# Side-chain replacements in a nanobody against bacterial adenylosuccinate lyase

The nanobody covers a mostly helical surface of bacterial adenylosuccinate lyase, where aromatic rings lie among arginines, glutamines and histidines, with loops at the edges. Nothing here is measured in a laboratory: structures and outcomes alike come from computation.

Target sequence: MLHRHLNHQRYTLAAIDDAIARGRWGDWAELRQAALSDPVLLDKIERVCQARTADPYAQRYHFWRHYAQQHRASA

Starting nanobody: QVQLQESGGGLVEAGGSLRLSCLGSGLSSSFFWMGWFRQAPGKEREFVASINIDTGSTNYADSVKGRFTISRDNAKNTVYLQMSSLKPEDTAVYYCAGIDRRLNNVWGQGTQVTVSS

Folding the sequences together gives this model.
Amino acid sequence: MLHRHLNHQRYTLAAIDDAIARGRWGDWAELRQAALSDPVLLDKIERVCQARTADPYAQRYHFWRHYAQQHRASA
Amino acid sequence: QVQLQESGGGLVEAGGSLRLSCLGSGLSSSFFWMGWFRQAPGKEREFVASINIDTGSTNYADSVKGRFTISRDNAKNTVYLQMSSLKPEDTAVYYCAGIDRRLNNVWGQGTQVTVSS
């Protein structure tokens, strides 16, 4: 998984959800790097997080929702 | 074991103020994100506010913007929620939440806030 080269074309909504919910720090670092240059991926991240507000993993989704919003504002 | 402990809950009149505290213990310096959720009777748990421990960046639910302020004291490993202009609809159990640097989700036990009219 750490050597997998993921980009916005390969980040489905399910893959994003999996990375946020069950990813390790390396998976989070890869998602962050891919998202820095890709407003489409930031939008997908925000969509995934909005669907999960009642989830017991809501902490992670609130972190990522805020991350996506902050980077869209600075773009 | 990493733990979160809330304090500062209680009964307060509408329009009043209250400050909640959340203390991290055990491996207490290990959080990079901390926040507050609340759950009113018969409702689902909802996000209130959060802070990135490293950058200080804050985020708030629309229902509390302008009334609640989250802050931190790194030396005490404590996060605060300053609540002002309290309304009866703010009545809930408030839970501290954290993400540690190993990406574990950590929850406190909750503290009751009751706002009387």
């Amino acid at each position: 998984m750490l050597h997998r080269h993921l980009n916005h074309q390969r980040y489905t909504l399910a893959a994003i959800d999996d990375a946020i919910a069950r990813g390790r720090w390396g998976d989070w670092a890869e998602l962050r790097q891919a998202a820095l240059s890709d407003p489409v991926l930031l939008d997908k991240i925000e969509r995934v997080c909005q669907a999960r507000t009642a989830d017991p993993y809501a902490q992670r989704y609130h972190f990522w929702r805020h991350y996506a919003q902050q980077h869209r504002a600075s773009a | 074991q990493v733990q979160l402990q809330e304090s500062g809950g209680g009964l307060v009149e509408a329009g009043g103020s209250l400050r909640l505290s959340c203390l991290g213990s055990g491996l207490s310096s290990s959080f990079f994100w901390m926040g507050w959720f609340r759950q009113a009777p018969g409702k689902e748990r909802e996000f209130v506010a959060s802070i990135n421990i490293d950058t200080g960046s804050t985020n708030y639910a629309d229902s509390v913007k302008g009334r609640f302020t989250i802050s931190r004291d790194n030396a005490k490993n404590t996060v605060y929620l300053q609540m002002s202009s309290l309304k009866p609809e703010d009545t809930a159990v408030y839970y501290c939440a954290g993400i540690d640097r190993r990406l574990n989700n950590v929850w406190g036990q909750g503290t009751q806030v009751t706002v009387s009219s």

Numbering is sequential along each chain, following no antibody scheme. Every replacement is in the binder, and each mutant is built on and compared with the best design so far, the incumbent.

## Phenylalanine 32 to tyrosine, leucine 103 to phenylalanine

Phe32 in CDR1 rests against the target's Trp25, Trp28 and Phe63. Leu103 in CDR3 contacts the target's Arg24, Trp25 and Trp28, and its backbone hydrogen-bonds to Arg60. With both replacements, the nanobody is predicted to be a far poorer binder than the incumbent. No reliable pose emerges; the larger side chains may crowd the tryptophans.

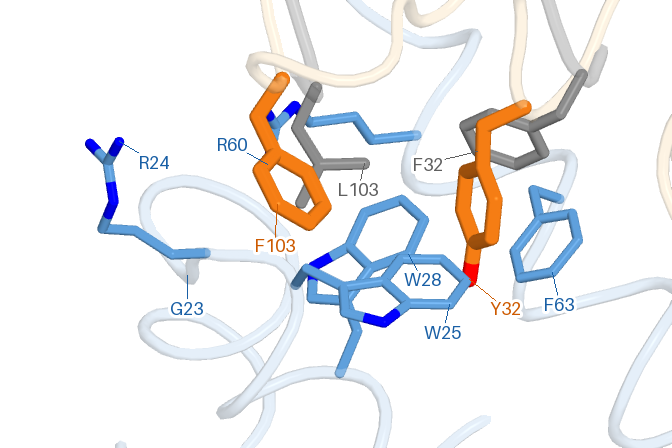
Leucine 103 to phenylalanine and phenylalanine 32 to tyrosine near target Trp25 and Trp28, with old side chains gray, new ones orange and target residues blue. Only one of the repeated predictions is pictured each time, with dashes for its possible hydrogen bonds; the text counts only contacts that most of the models share.

## Glycine 98 to arginine, asparagine 105 to phenylalanine

Both CDR3 residues meet the target's Gln59, Gly98 through a backbone hydrogen bond and Asn105 by packing. Should these replacements be adopted, the target is expected to be held much more weakly. The mutant has no dependable placement, perhaps because there is little room around that glutamine.

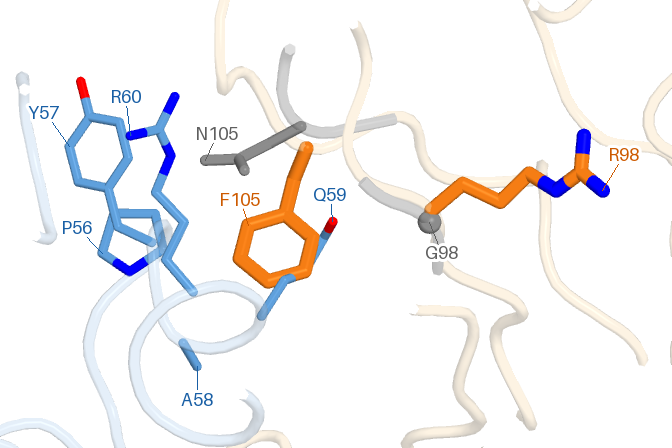
Asparagine 105 to phenylalanine and glycine 98 to arginine, overlaid on the earlier pose near target Gln59 and Arg60.

## Arginine 101 to histidine, leucine 103 to serine

Arg101 in CDR3 only grazes the target's Trp25, while Leu103 lies against both tryptophans. The bottom line on this pair is poorer predicted binding. The pose is uncertain, but a small polar serine would plausibly cover those rings less well.

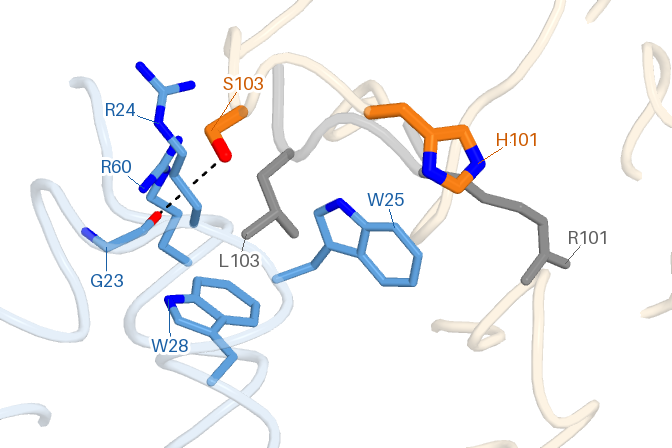
Leucine 103 to serine and arginine 101 to histidine near target Arg24, Trp25 and Trp28.

## Phenylalanine 32 to tyrosine, asparagine 52 to aspartate, valine 106 to alanine

Phe32 sits on the target's aromatic patch, Asn52 in CDR2 brushes target Phe63, and the backbone of Val106 in CDR3 hydrogen-bonds to target Gln59. The computed verdict is a loss. With no trustworthy pose, the cause is unclear, though tyrosine at 32 has now appeared in two weaker mutants.

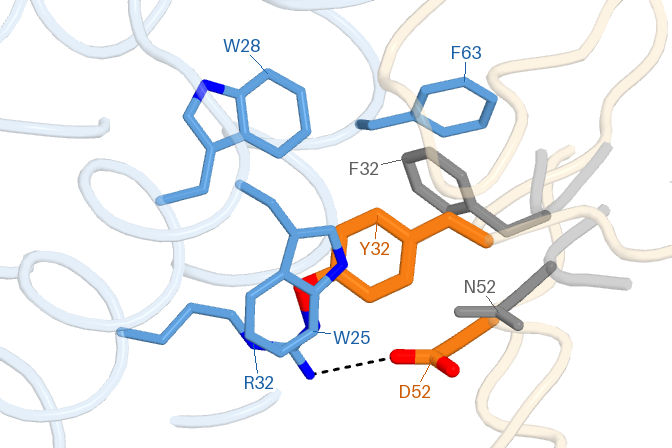
Phenylalanine 32 to tyrosine and asparagine 52 to aspartate near target Trp25, Trp28, Arg32 and Phe63.

## Serine 50 to methionine, asparagine 52 to aspartate, isoleucine 99 to leucine

Ser50 in CDR2 has no lasting target contact, Asn52 brushes target Phe63, and Ile99 in CDR3 leans on target Gln59 and Arg60. Introduced together, the replacements give a greatly improved predicted affinity, and this mutant becomes the incumbent.

The pose shifts. Met50 lies against the target's Phe63, His66 and Tyr67, Asp52 forms a salt bridge with its Arg32, and Leu99 reaches its Trp28, Arg60 and Phe63. The binder's Phe32 trades target Phe63 for Ala29 and Arg32, its Trp33 trades Gln59 for Trp28, and its Phe47 leaves His62. Charge pairing and better coverage of aromatic rings probably help, but no single replacement can take the credit. Asp52 was also in the previous mutant, so its context seems to matter.

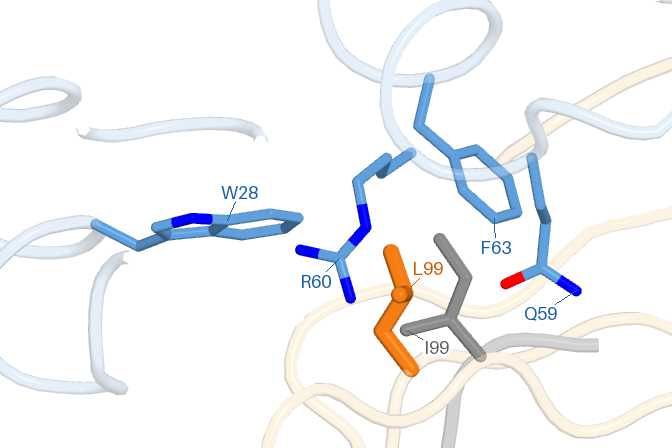
Isoleucine 99 to leucine among target Trp28, Gln59, Arg60 and Phe63.

## Phenylalanine 31 to arginine, leucine 103 to alanine

Phe31 in CDR1 skims the target's Trp25; Leu103 still covers target Arg24, Trp25 and Trp28. In the prediction, these replacements strongly destabilize the complex.

Arg31 remains peripheral. Ala103 keeps target Arg24 and the backbone bond to Arg60 but loses both tryptophans. Nearby CDR3 residues pick up contacts with target Trp25, while the binder's Phe47, Met50 and Ala97 each give up a contact. The lost hydrophobic cover is a likely cause.

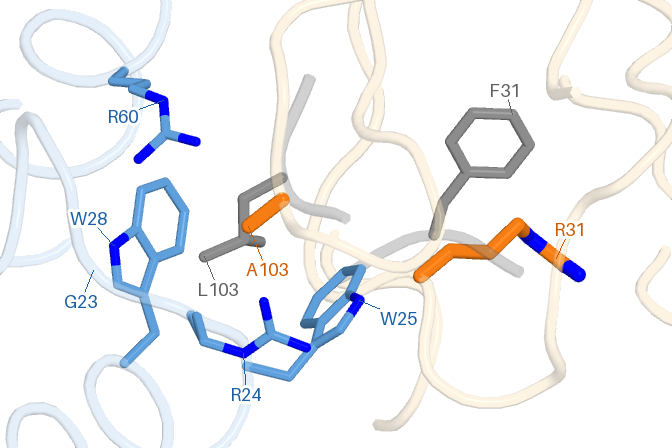
Leucine 103 to alanine and phenylalanine 31 to arginine near target Arg24, Trp25 and Trp28.

## Arginine 101 to glutamate, asparagine 105 to aspartate

Arg101 grazes the target's Trp25, and Asn105 rests on its Gln59. Carrying both replacements, the nanobody is predicted to be a better binder, and it becomes the incumbent.

Asp105 keeps the packing and adds a salt bridge to target Arg60, with almost no change in size. That is the visible gain, although the marginally placed Glu101 may also help by removing positive charge near an arginine-rich surface.

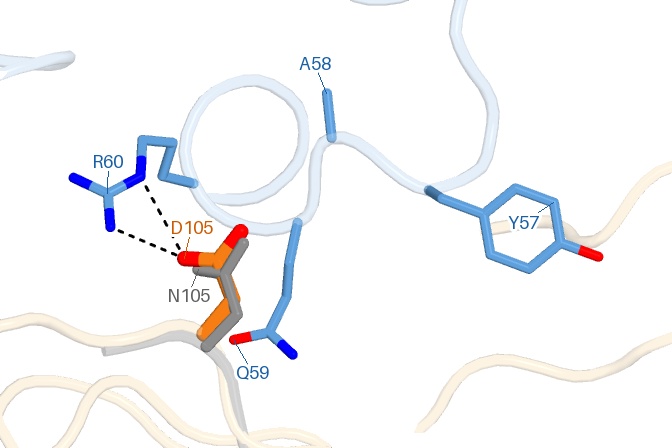
Asparagine 105 to aspartate beside target Gln59 and Arg60.

## Aspartate 105 to tyrosine

Asp105 touches the target's Gln59 and pairs with its Arg60. Should tyrosine be adopted, the modelled hold on the target becomes much weaker. No credible pose remains. Tyrosine cannot form the salt bridge, and its ring may be too bulky, as phenylalanine's may have been earlier.

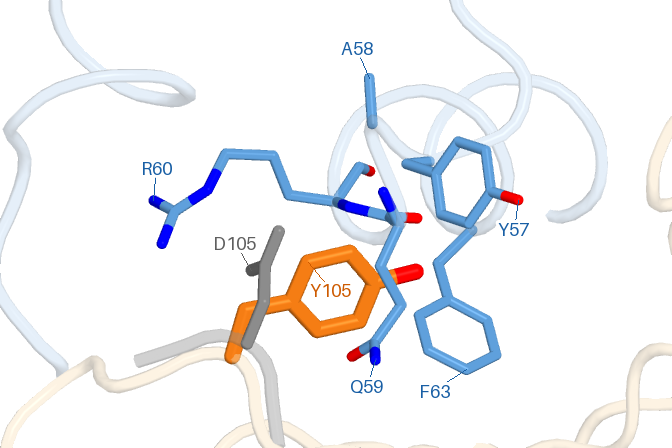
Aspartate 105 to tyrosine, overlaid on the earlier pose near target Gln59 and Arg60.

## Phenylalanine 31 to glutamate, methionine 34 to threonine, threonine 58 to isoleucine

Phe31 and Met34 in CDR1 and Thr58 in CDR2 make only glancing contact with the target's Trp25, Phe63 and Gln70, respectively. The bottom line is much poorer predicted binding. The pose is unreliable and the old contacts offer no explanation. Met34 usually points into a nanobody's core, so loop support may suffer.

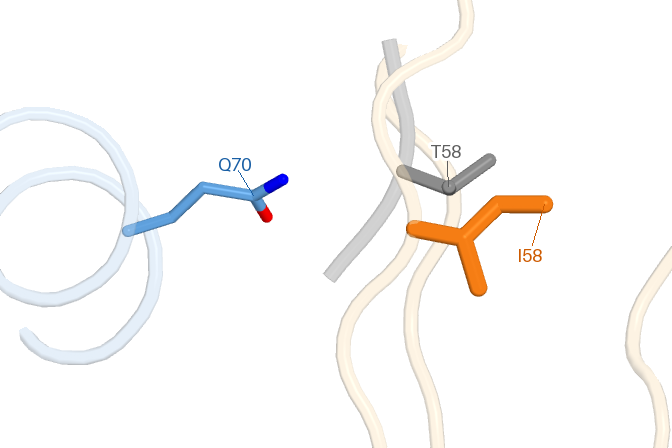
Threonine 58 to isoleucine near target Gln70.

## Glycine 35 to phenylalanine

Gly35, at the end of CDR1, is just within reach of the target's Phe63. The computed verdict is a heavy loss, with no well-defined pose. Having no side chain, glycine may leave space that the target's ring needs.

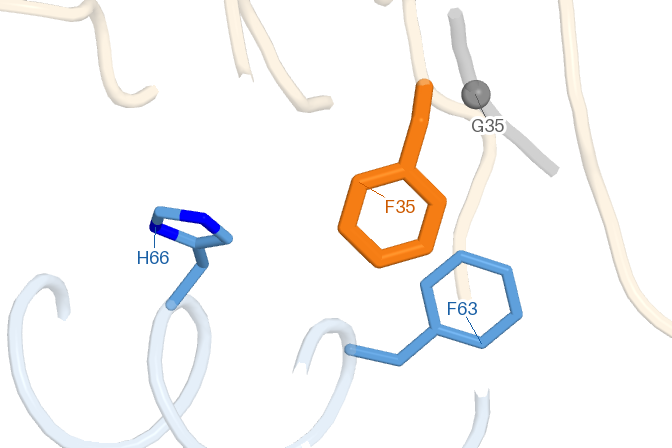
Glycine 35 to phenylalanine near target Phe63 and His66.

## Aspartate 52 to serine, asparagine 59 to histidine

Asp52 pairs with the target's Arg32. The binder's Asn59, in CDR2, contacts target His66 and Gln70 and hydrogen-bonds to the His66 backbone. Once introduced, the replacements give a severely compromised predicted affinity. The binder cannot be placed reliably. Losing the salt bridge is a plausible cause, but histidine may also fit poorly.

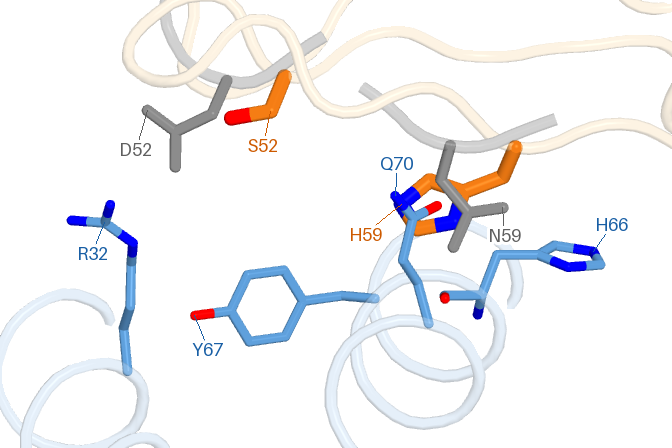
Asparagine 59 to histidine and aspartate 52 to serine near target Arg32, His66 and Gln70.

## Glycine 35 to tyrosine

Gly35 lies at the fringe of the target's Phe63. Tyrosine here is computed to destabilize the complex greatly, again leaving no convincing pose. Since both aromatic replacements fare alike, bulk is the likely problem.

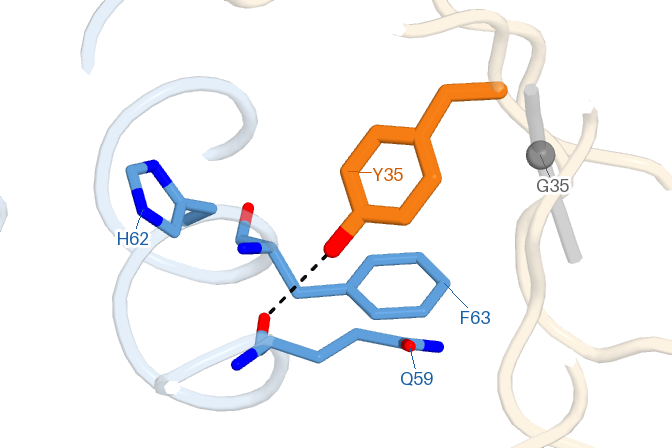
Glycine 35 to tyrosine near target Gln59, His62 and Phe63.

## Phenylalanine 32 to leucine

The binder's Phe32 now rests on target Trp25, Trp28, Ala29 and Arg32. With leucine there, the nanobody is predicted to be a far poorer binder than the incumbent.

Leu32 keeps these contacts except Ala29, and the salt bridge between the binder's Asp54 and target Arg32 disappears. Hydrophobicity alone seems insufficient: the flat ring may both fill the site and position the arginine.

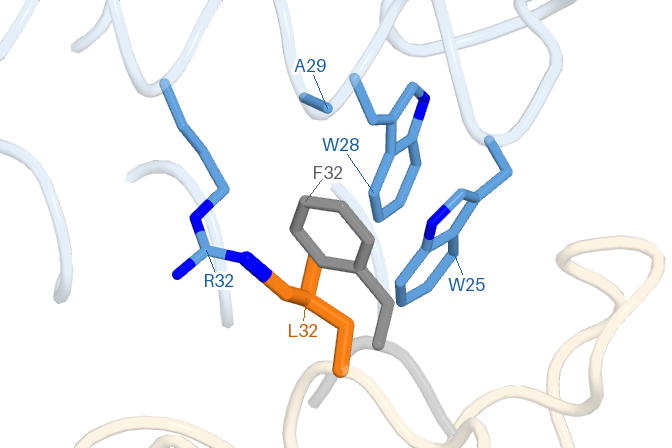
Phenylalanine 32 to leucine against target Trp25, Trp28, Ala29 and Arg32.

## Methionine 50 to serine

Met50 contacts the target's Phe63 and His66 in the incumbent. Should this reversion be adopted, the target is expected to be held about equally tightly, so the incumbent stays.

Ser50 keeps target Phe63 but not His66, and the binder's Asn59 loses its hydrogen bond. Methionine appears dispensable here, which suggests that Asp52, Leu99 or both drove the earlier gain.

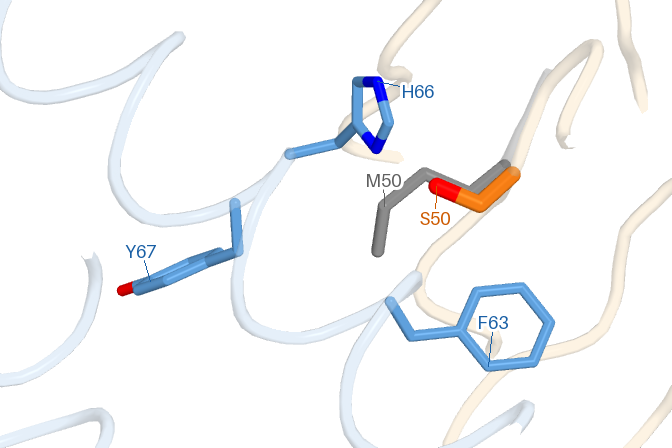
Methionine 50 to serine near target Phe63, His66 and Tyr67.

## Phenylalanine 32 to leucine, serine 57 to aspartate, leucine 99 to isoleucine

Phe32 lies against the target's tryptophans, Ala29 and Arg32. Ser57 in CDR2 brushes target His71, and Leu99 contacts target Trp28 and Phe63. The bottom line on the trio is poorer predicted binding.

Asp57 meets target Gln70 and Ile99 adds target Arg60, but Leu32 again loses Ala29. The binder's Asp54 salt bridge and the hydrogen bonds from Asn59 and Gly98 vanish. The drop is smaller than with Leu32 alone, so the other replacements may partly compensate.

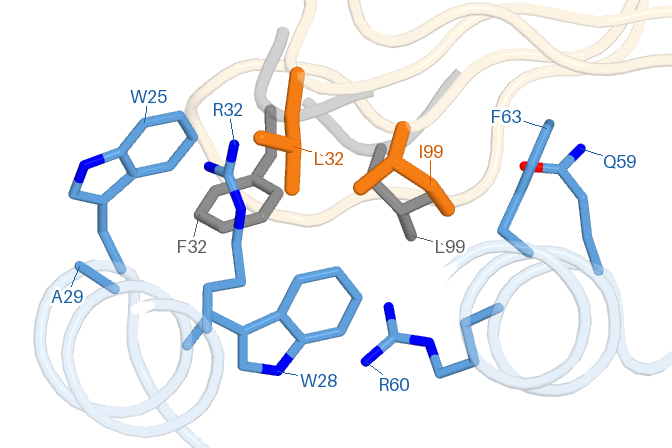
Phenylalanine 32 to leucine and leucine 99 to isoleucine near target Trp25, Trp28, Arg32, Arg60 and Phe63.

## Methionine 34 to tyrosine

Met34 scarcely reaches the target's Phe63. For tyrosine, the computed verdict is a loss. Tyr34 is just as marginal, so the contacts do not explain the result; disturbed packing inside the nanobody is one possibility.

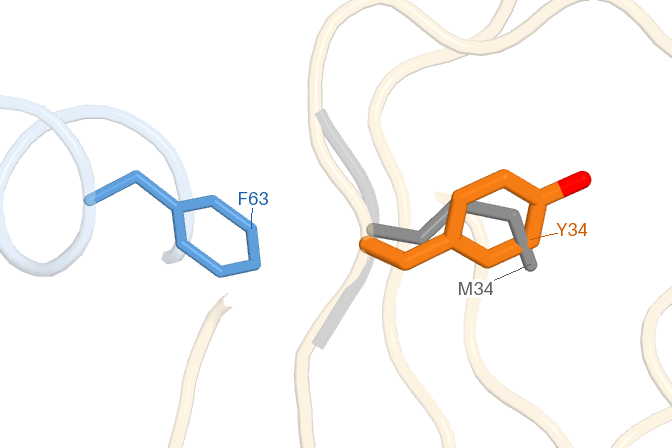
Methionine 34 to tyrosine near target Phe63.

## Asparagine 59 to alanine

The binder's Asn59 rests on target His66 and Gln70 and hydrogen-bonds to the His66 backbone. Introduced alone, alanine gives an improved predicted affinity, and the mutant becomes the incumbent.

Ala59 gives up the hydrogen bond but keeps both packing contacts, and the binder's Ser57 gains a hydrogen bond to target His71. The smaller side chain may let CDR2 settle better against the helix.

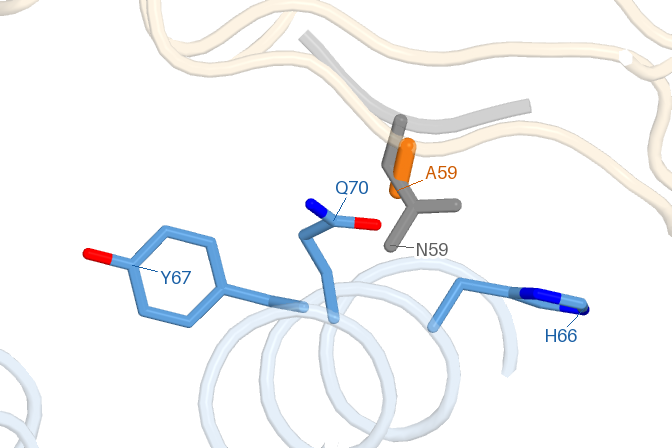
Asparagine 59 to alanine beside target His66, Tyr67 and Gln70.

## Alanine 59 to phenylalanine, leucine 103 to glutamate

Ala59 touches the target's His66 and Gln70, while Leu103 covers its Arg24, Trp25 and Trp28 and bonds through the backbone to its Arg60. The predicted outcome is a strongly destabilized complex.

Phe59 trades target His66 for Tyr67, and Glu103 retains only a faint contact with target Arg60. The binder's Tyr60 and Glu101 gain contacts, while its Trp33, Phe37 and Glu44 lose some. A carboxylate probably suits the tryptophans poorly even with arginines nearby, though the bulk at 59 may share the blame.

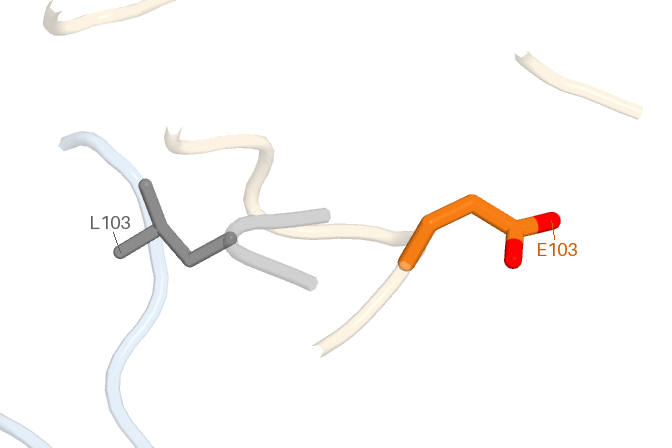
Leucine 103 to glutamate, with the old binder overlaid on the new pose and no target residue close enough to draw.

## What the predictions favor on this target

The best design overall carries serine 50 to methionine, asparagine 52 to aspartate, asparagine 59 to alanine, isoleucine 99 to leucine, arginine 101 to glutamate and asparagine 105 to aspartate. It is predicted to bind far better than the starting nanobody, with a confidently modelled interface.

Final nanobody: QVQLQESGGGLVEAGGSLRLSCLGSGLSSSFFWMGWFRQAPGKEREFVAMIDIDTGSTAYADSVKGRFTISRDNAKNTVYLQMSSLKPEDTAVYYCAGLDERLNDVWGQGTQVTVSS

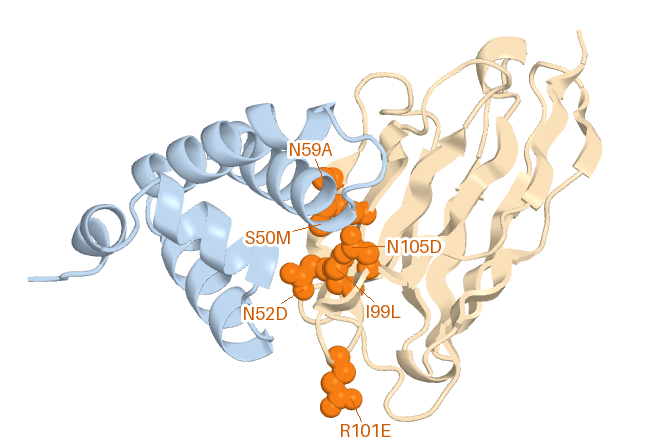
The whole final complex, with the target pale blue, the binder pale orange and side chains that differ from the start as orange spheres.

The predictions favor hydrophobic cover for the target's aromatic rings. The binder's Phe32 and Leu103 meet target Trp25 and Trp28, while its Trp33 and Leu99 span target Trp28 and Phe63. Framework Phe37 and Phe47 also rest on target Phe63. Position 32 does best with phenylalanine, and every mutant lacking Leu103 fares worse, although each has a second replacement.

They also favor aspartates facing the target's arginines: binder positions 52 and 54 for Arg32, and 105 for Arg60. The backbones of the binder's Gly98 and Val106 hold target Gln59. Alanine suits binder position 59, accompanied by a hydrogen bond from Ser57 to target His71, and position 50 accepts methionine or serine.

The changes to avoid are aromatic rings at binder positions 35 and 105, leucine at 32 and replacement of Met34. Tyrosine at 32, arginine at 98, rings at 59 and changes to Phe31 are also suspect, though seen only in combinations. Even binder positions that hardly touch the target can be costly to change.